Client: Which surface of the target does the binder cover?

Consultant: Two helical stretches and the loops beside them, on a DUF4286 family protein from Piscirickettsia. The patch mixes aromatic and acidic side chains.

Client: The target sequence is: MVIYQVNLTIDANIFNEYKAWLIPHMQEMLSFPGFLQADLCDDIETDININNETPTQNLTALYLLDSEQSLQYYFDHYAKPMRDDGIKKFGNHFRATRNILKISQSFTPESLNIR

The starting binder, a nanobody, is: EVQLVESGGGLVQPGGSLRLSCAASGVTSSATLMGWFRQAPGKGREFVATHFLIDGSSRTNYADSVKGRFTISRDNAGNSVYLQMNSLRAEDTAVYYCLFYILKSGDSSDYKRYWGQGTQVTVSS

Folding the sequences together gives this model.
């Protein structure tokens, strides 16, 4: 399994509109082959970044996929129109960076029946 | 000109069933991804189910809220997609939209995205 992580930096004055738009956008991502889960994450410890002229706020979209091959299929066939939707609506008021992580091990607590 | 038309919506009691249909017209190639989405009042459009073909194999995916109750299928001869909805609940009340991704002729990386106009499903006692 792989995680496709999209790190978003969004101008604070459009943050609520961007988040409201992002939710159905992430729902559409679930329609593509091999997408298992999508999680929208807010920063707990970071409010508004004020290091520049325009304050910003962060979101992270986490997508769980069954394989690297499924993620590559998304990049080859669907990624461009999905990315273009955000650029068309919000222009330069957001920035995105991306990470691809392979899950090498998963650890979960056992059920009560396993000792 | 590609057009998608949903049908089969209506009013049904909790626990009842409905079958939604979506037909594409003006299509020169088969859609490789067909899906259903829904939008309840005051909410964003959410994923329900998808059917897609990869190398001649069909695959389906369902939102957790509908697994075991809804079944997506397609017409092998035409560009039509169906949603069988069983054990309907009040929270299933929404406008249901179909979504098709159709490969643009001559370009394996340029899918066009088409949405239907929607059909209302109301689950009420």
């Amino acid at each position: 399994m792989v995680i496709y992580q999209v790190n978003l930096t969004i101008d604070a004055n459009i943050f609520n509109e961007y988040k409201a738009w992002l939710i159905p956008h992430m729902q559409e991502m679930l329609s593509f082959p091999g997408f298992l889960q999508a999680d929208l994450c807010d920063d707990i410890e970071t409010d508004i970044n004020i290091n520049n002229e325009t304050p910003t706020q962060n979101l992270t979209a986490l997508y769980l996929l069954d394989s690297e091959q499924s993620l590559q299929y998304y990049f080859d066939h669907y990624a461009k129109p999905m990315r273009d939707d955000g650029i068309k609506k919000f222009g330069n008021h957001f920035r995105a960076t991306r990470n691809i992580l392979k899950i090498s091990q998963s650890f979960t607590p056992e059920s009560l029946n396993i000792r | 000109e590609v057009q998608l038309v949903e049908s089969g919506g209506g009013l049904v009691q909790p626990g009842g069933s409905l079958r939604l249909s979506c037909a594409a017209s003006g299509v020169t190639s088969s859609a490789t991804l067909m899906g259903w989405f829904r939008q309840a009042p005051g909410k964003g459009r959410e994923f329900v189910a998808t059917h897609f073909l990869i190398d001649g194999s069909s695959r389906t995916n369902y939102a957790d809220s509908v697994k075991g109750r809804f079944t997506i299928s397609r017409d092998n001869a035409g560009n039509s997609v169906y949603l069988q909805m069983n054990s309907l609940r009040a929270e299933d009340t929404a406008v249901y939209y179909c979504l098709f991704y159709i490969l643009k002729s001559g370009d394996s990386s340029d899918y066009k995205r088409y949405w239907g106009q929607g059909t209302q499903v109301t689950v009420s006692s």

Where do they meet?

Consultant: Numbering sequentially along each chain, the binder's framework residues F37, E46 and F47 lie along the target helix carrying Q27, E28 and S31. CDR2 covers the loop at target P33, while CDR1 and CDR3 meet target F32 and Y78. Every structure and binding effect here comes from a computer model, not from measurement.

Client: What happens with F52M/S109D/R113K in the binder?

Consultant: It scores below the starting design. M52 still rests on target P33, and D109 only grazes the target, close to the acidic D76. K113 keeps the salt bridges to target E28 and D85 but lies less snugly against E28. Binder W115 now meets E28, while binder Y101 loses its hydrogen bond there. The start remains the working design.

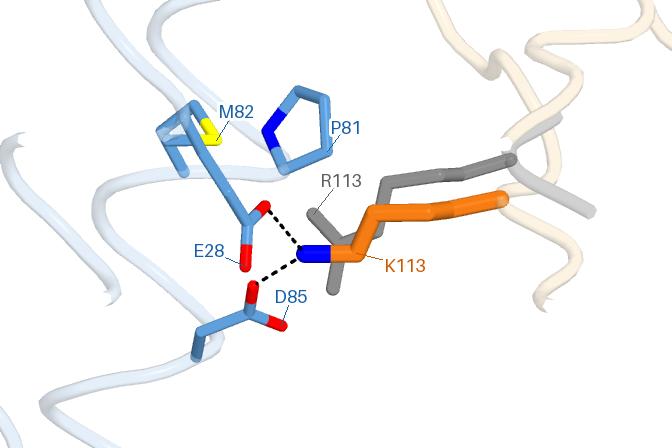
R113K near target E28 and D85, with the old side chain gray, the new one orange and target residues blue. These views use one predicted model apiece and draw its polar contacts as dashes; the description keeps to bonds found in a majority of the models.

Client: And T32F/I54F/Y111N?

Consultant: The calculation strongly disfavors it and cannot place the binder reliably. In CDR3, Y111 lies against target H77 and Y78, and asparagine offers much less surface to those rings. The new phenylalanines might also crowd target Y78 and P33.

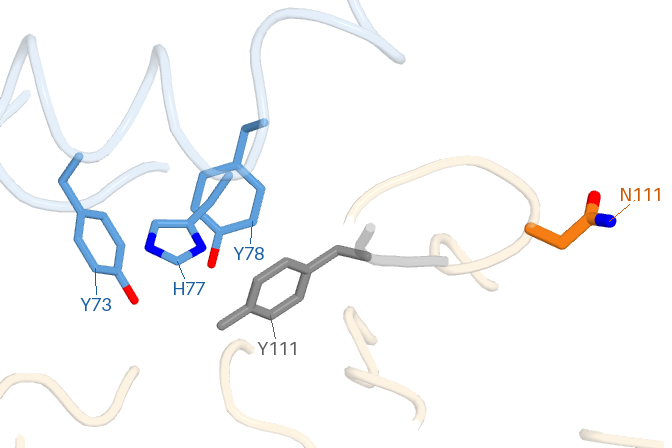
Y111N by target H77 and Y78, overlaid on the earlier pose.

Client: How does T32W/L33W/F52Y fare?

Consultant: Far below the working design, with no dependable pose. Binder L33, in CDR1, already fits against target F32 and Y78, and binder F52 covers P33. All three replacements are bigger, so crowding is a plausible cause.

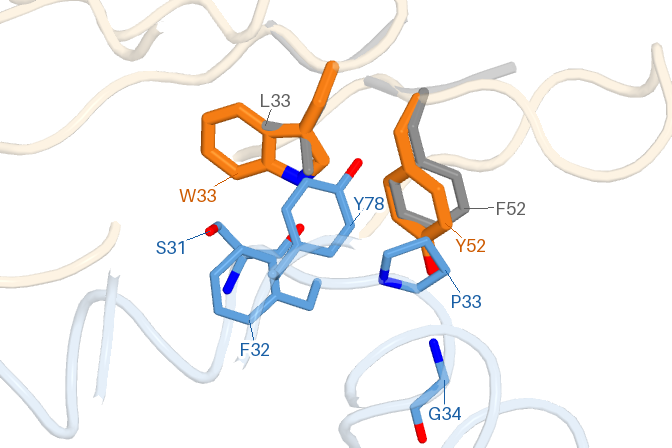
F52Y and L33W by target F32, P33 and Y78, overlaid on the earlier pose.

Client: What about F52P/S58D/L103K?

Consultant: This one scores above the start and becomes the working design. P52 keeps the contact with target P33 using a smaller, rigid ring, and binder L33 now reaches S31 too. Positions 58 and 103 make no lasting target contact before or after. Proline may settle CDR2 into a suitable shape, but no edit can be credited alone. This design also has hydrogen bonds from binder T32 to target Y78 and from binder Y111 to H77.

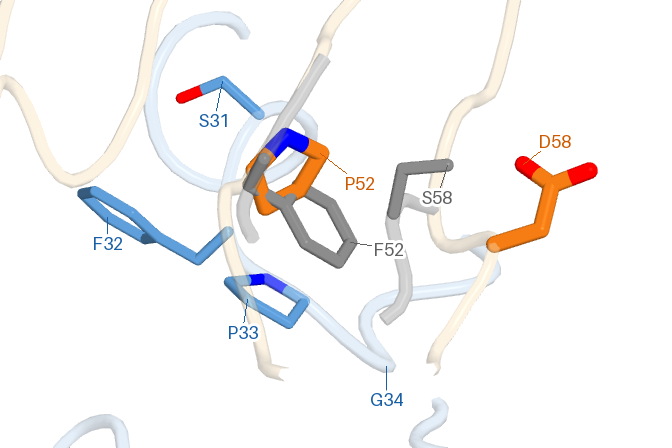
F52P and S58D, with target S31, F32, P33 and G34.

Client: From there, T50I/S109G/Y111G?

Consultant: It is heavily disfavored, and the binder's position becomes uncertain. In CDR2, T50 hydrogen-bonds to the backbone of target S31, which an isoleucine side chain cannot do. G111 removes the ring that meets target H77 and Y78, and the two glycines may loosen CDR3.

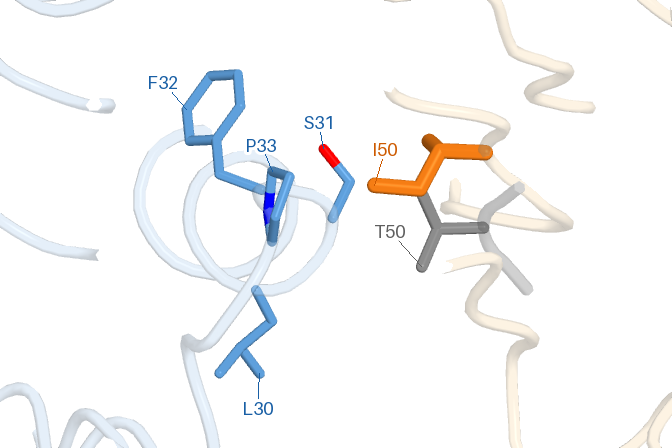
T50I near target L30, S31 and F32.

Client: How about I54V/Y111R/R113G?

Consultant: The variant scores far below the working design and has no trustworthy pose. Binder I54 only brushes target P33, so the CDR3 edits look more disruptive. G113 cannot pair with target E28 and D85, and R111 puts a charge against H77 and Y78.

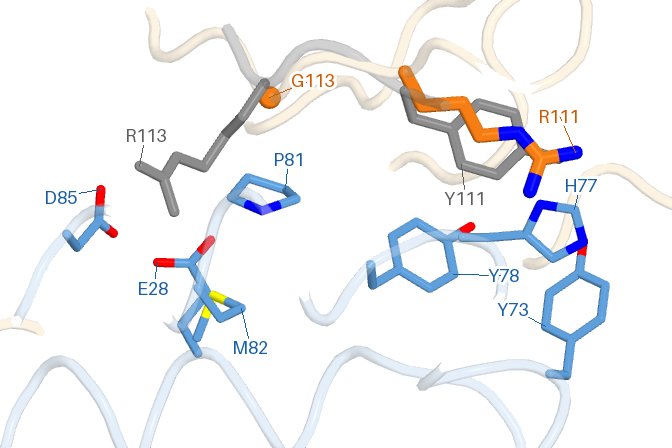
Y111R and R113G by target E28, H77, Y78 and D85, overlaid on the earlier pose.

Client: What does T32N/L99V/Y111D do?

Consultant: It is strongly disfavored, with the docking unresolved. Binder L99 only skims target E28 and S31, leaving little contact to lose. N32 may not reproduce threonine's hydrogen bond to target Y78, and D111 brings a short acid to a ring-rich site near target D76.

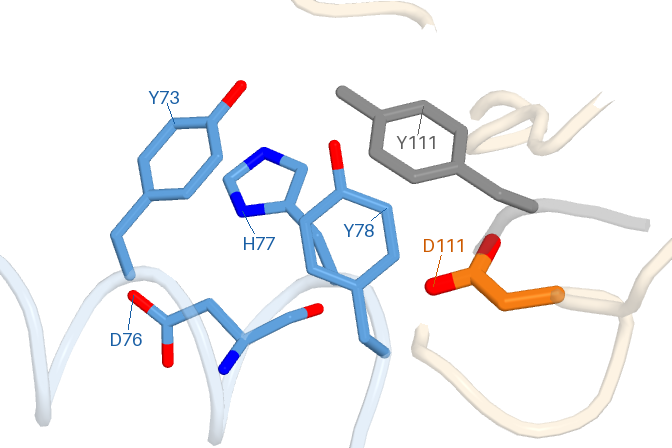
Y111D near target D76, H77 and Y78.

Client: And T50A/P52A/L99Y?

Consultant: That scores below the working design. A50 still touches target S31 but gives up the backbone hydrogen bond, while A52 stays on P33. Y99 gains a hydrogen bond and close contact with S31, and the framework adds contacts with target Q27 and L30. However, binder Y101 loses its bond to E28, and binder Y111 loses its bond to H77 and its contact with Y78. Those losses seem to outweigh the gains.

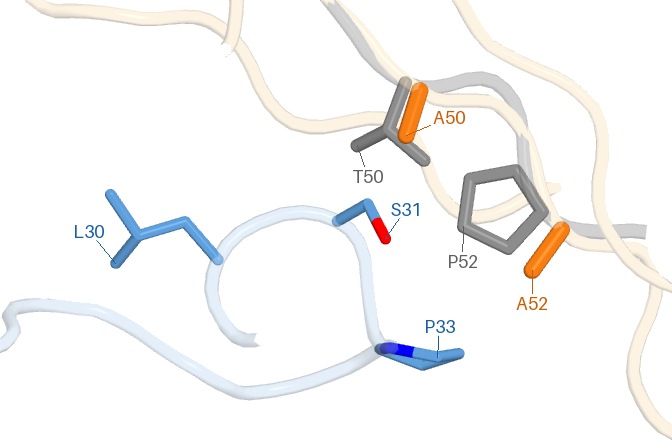
T50A and P52A beside target L30, S31 and P33.

Client: Where does L33N/P52L/D110S land?

Consultant: Far below the working design. N33 hydrogen-bonds to target Y78 and the S31 backbone but abandons leucine's contact with target F32. L52 stays on P33, and S110 remains peripheral. Among other shifts, binder T32 loses its bond to Y78 and binder F47 its backbone bond to Q27. New polar contacts may be a poor trade for nonpolar cover over target F32.

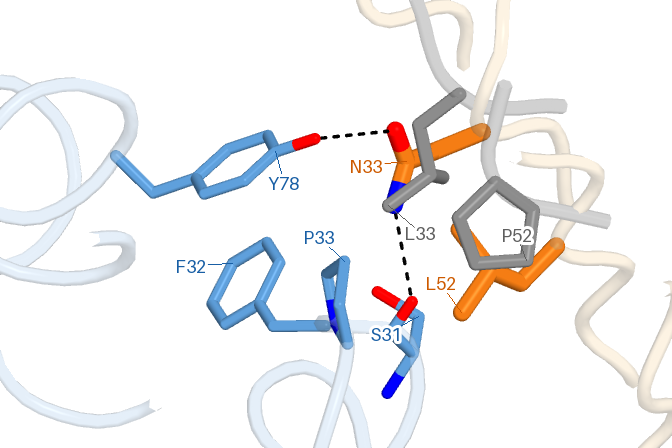
L33N and P52L with target S31, F32, P33 and Y78.

Client: What of P52M/Y101I/R113N?

Consultant: The calculation disfavors it sharply and finds no convincing arrangement. In CDR3, Y101 lies against target F32 and Y78 and hydrogen-bonds to E28. Isoleucine has neither its ring nor its hydroxyl, and neutral N113 cannot form salt bridges. M52 also gives up proline's rigidity.

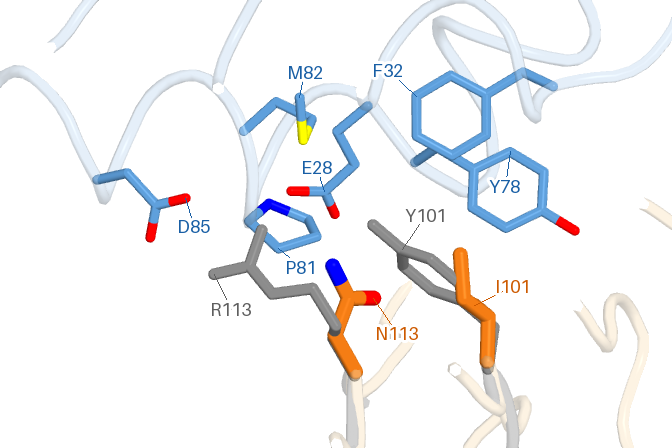
Y101I and R113N by target E28, F32, Y78 and D85, overlaid on the earlier pose.

Client: How does L33S/Y101K/R113Y compare?

Consultant: It falls far below the working design, without a reliable pose. Binder L33 and Y101 jointly cover target F32 and Y78, and a small polar residue and a charged one probably do that poorly. Y113 removes the positive charge facing target E28 and D85.

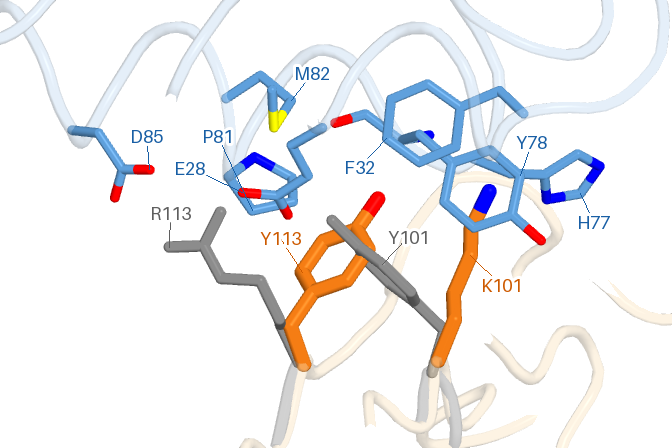
Y101K and R113Y by target E28, F32, Y78 and D85, overlaid on the earlier pose.

Client: And L99R/S109T/R113H?

Consultant: Strongly disfavored, with the binder's placement in doubt. Histidine is shorter than arginine and mostly neutral, so it is an unlikely bridge between target E28 and D85. R99 adds a charge near E28 but may be too bulky there. T109 is a mild change at the rim.

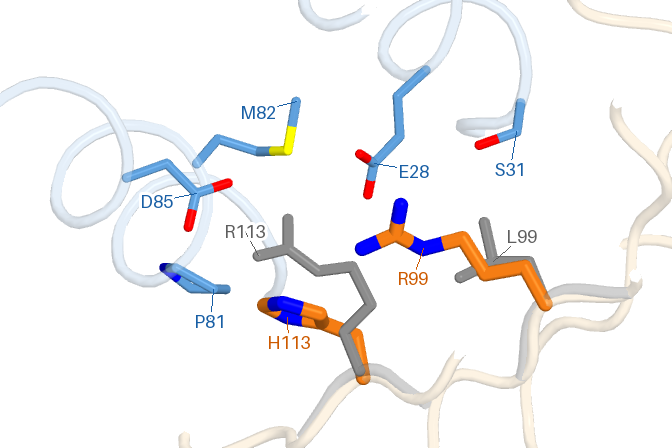
R113H and L99R by target E28, S31 and D85, overlaid on the earlier pose.

Client: What happens with P52D/L99M/Y101L?

Consultant: It scores far below the working design, and no clear pose emerges. D52 sets a charge against nonpolar target P33, while L101 removes the aromatic ring facing target F32 and Y78. Either could matter more than the conservative L99M.

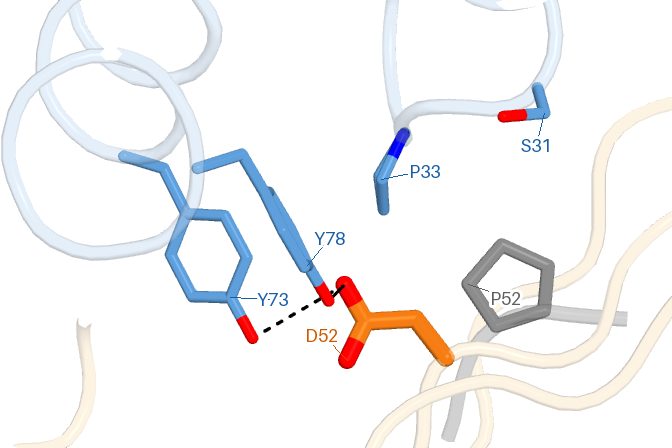
P52D near target S31, P33 and Y78.

Client: What about Y101F/Y111M/R113N?

Consultant: The calculation weighs heavily against it and leaves the pose unsettled. F101 keeps the ring and M111 stays nonpolar, but neither has tyrosine's hydroxyl. With N113, both the hydrogen bond and the salt bridge to target E28 become unavailable, as does the pairing with D85, which may explain the drop.

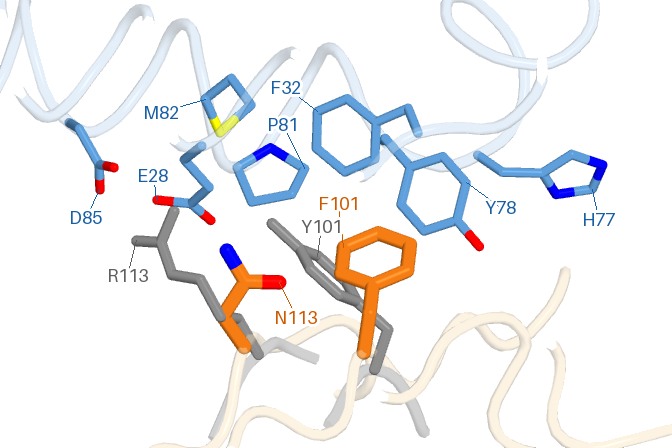
Y101F and R113N by target E28, F32, Y78 and D85, overlaid on the earlier pose.

Client: How does T50P/I54K/R113K do?

Consultant: Its score is far below the working design's, with no credible docking. Lysine at 113 has already kept its salt bridges in another variant, so suspicion falls on CDR2. P50 removes the hydroxyl that bonds to target S31 and may distort the strand, while K54 puts a charge beside target P33.

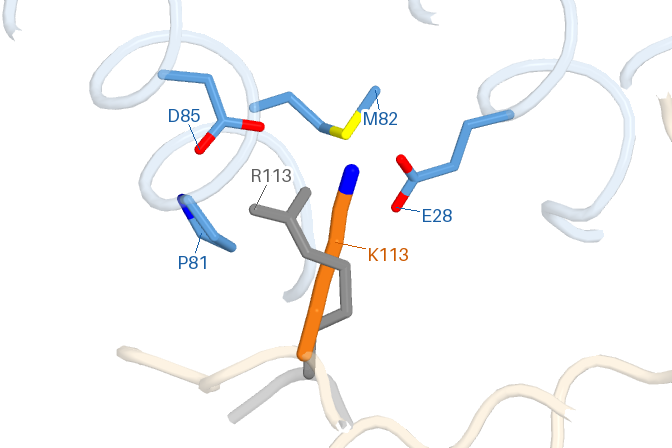
R113K by target E28 and D85, overlaid on the earlier pose.

Client: And I54F/R59P/S109T?

Consultant: It is disfavored by a wide margin. P59 loses arginine's salt bridge to target D66, F54 no longer keeps even a light touch on P33, and T109 merely grazes D76. Weaker anchoring of CDR2 is the likely cause, perhaps with a backbone disturbed by proline.

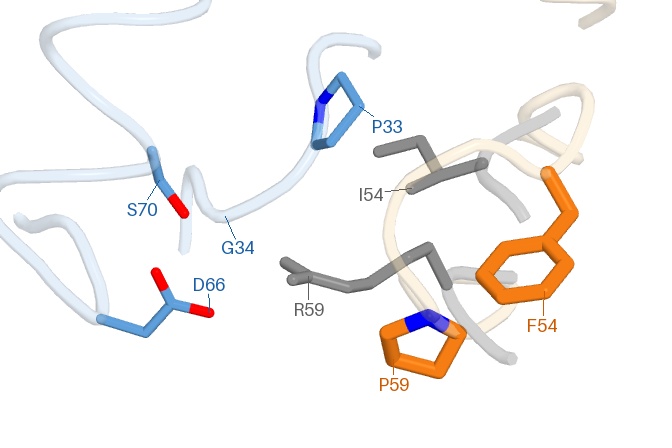
R59P and I54F near target P33, D66 and S70.

Client: What does I54V/Y111L/R113K give?

Consultant: It is favored by the calculation and becomes the working design. V54 sits against target P33 and Y73, where isoleucine only brushed P33. L111 keeps contact with target H77 and Y78 without the hydrogen bond, and K113 keeps the salt bridges to E28 and D85, though binder Y101 loses its bond to E28. The closer fit of V54 may drive the gain. Yet I54V and R113K both appear in disfavored variants, so the result belongs to the combination.

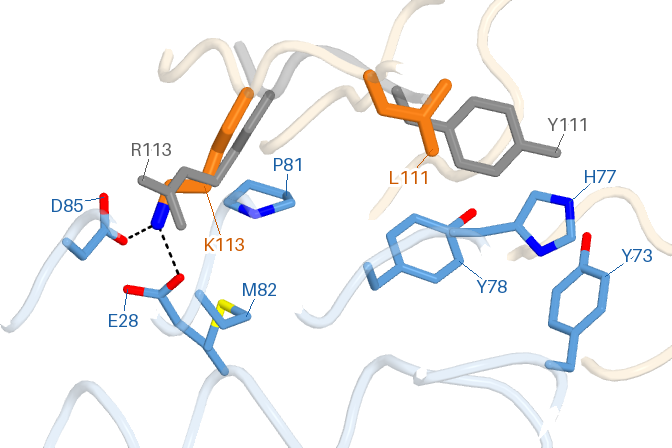
Y111L and R113K with target E28, H77, Y78 and D85.

Client: On that design, T32Y/L99F/S109G?

Consultant: It scores far below the working design, and the complex is too uncertain to read contacts from. Binder T32 hydrogen-bonds to target Y78, and tyrosine is probably too long to reproduce that geometry. F99 adds bulk near target S31, and G109 may make CDR3 more flexible.

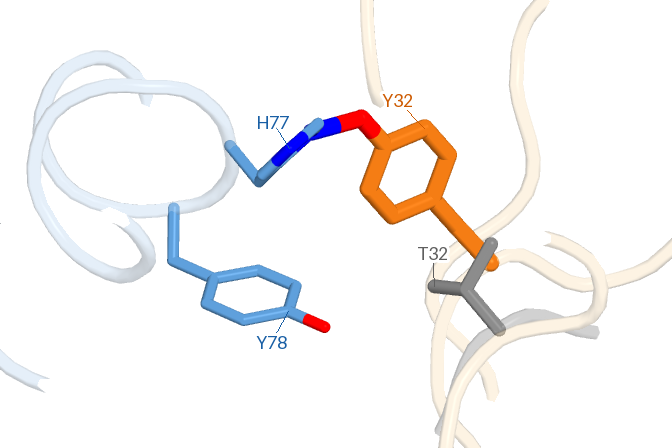
T32Y near target H77 and Y78.

Client: Which design is best overall?

Consultant: The one carrying F52P/I54V/S58D/L103K/Y111L/R113K. It scores far above the start, with a confidently predicted interface, though whether it really binds is unknown.

Its sequence is: EVQLVESGGGLVQPGGSLRLSCAASGVTSSATLMGWFRQAPGKGREFVATHPLVDGSDRTNYADSVKGRFTISRDNAGNSVYLQMNSLRAEDTAVYYCLFYIKKSGDSSDLKKYWGQGTQVTVSS

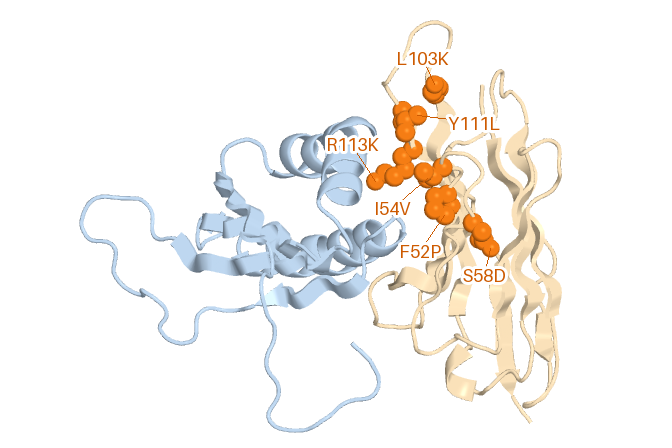
The whole final complex, target pale blue and binder pale orange, with side chains that differ from the start as orange spheres.

Client: So what does this target want from a binder?

Consultant: Since edits always come in groups, these are inferences. The predictions favor nonpolar cover over target F32, H77 and Y78, from binder L33, an aromatic Y101, and leucine or tyrosine at 111. The hydrogen bonds of Y101 and Y111 appear dispensable. They also favor long, positive side chains facing the target's acids: lysine or arginine at binder 113 for E28 and D85, and R59 for D66.

Around target P33, the preferred pair is compact and nonpolar, binder P52 and V54. Small hydroxyl-bearing residues suit binder positions 32 and 50, where threonines bond to target Y78 and the S31 backbone. Binder F37, E46, F47 and W115 complete the interface along target Q27 to S31.

The predictions argue against bulky rings at binder 32 and 33, charges against the target's nonpolar patches, proline at 50 or 59, and losing the positive charge at 113.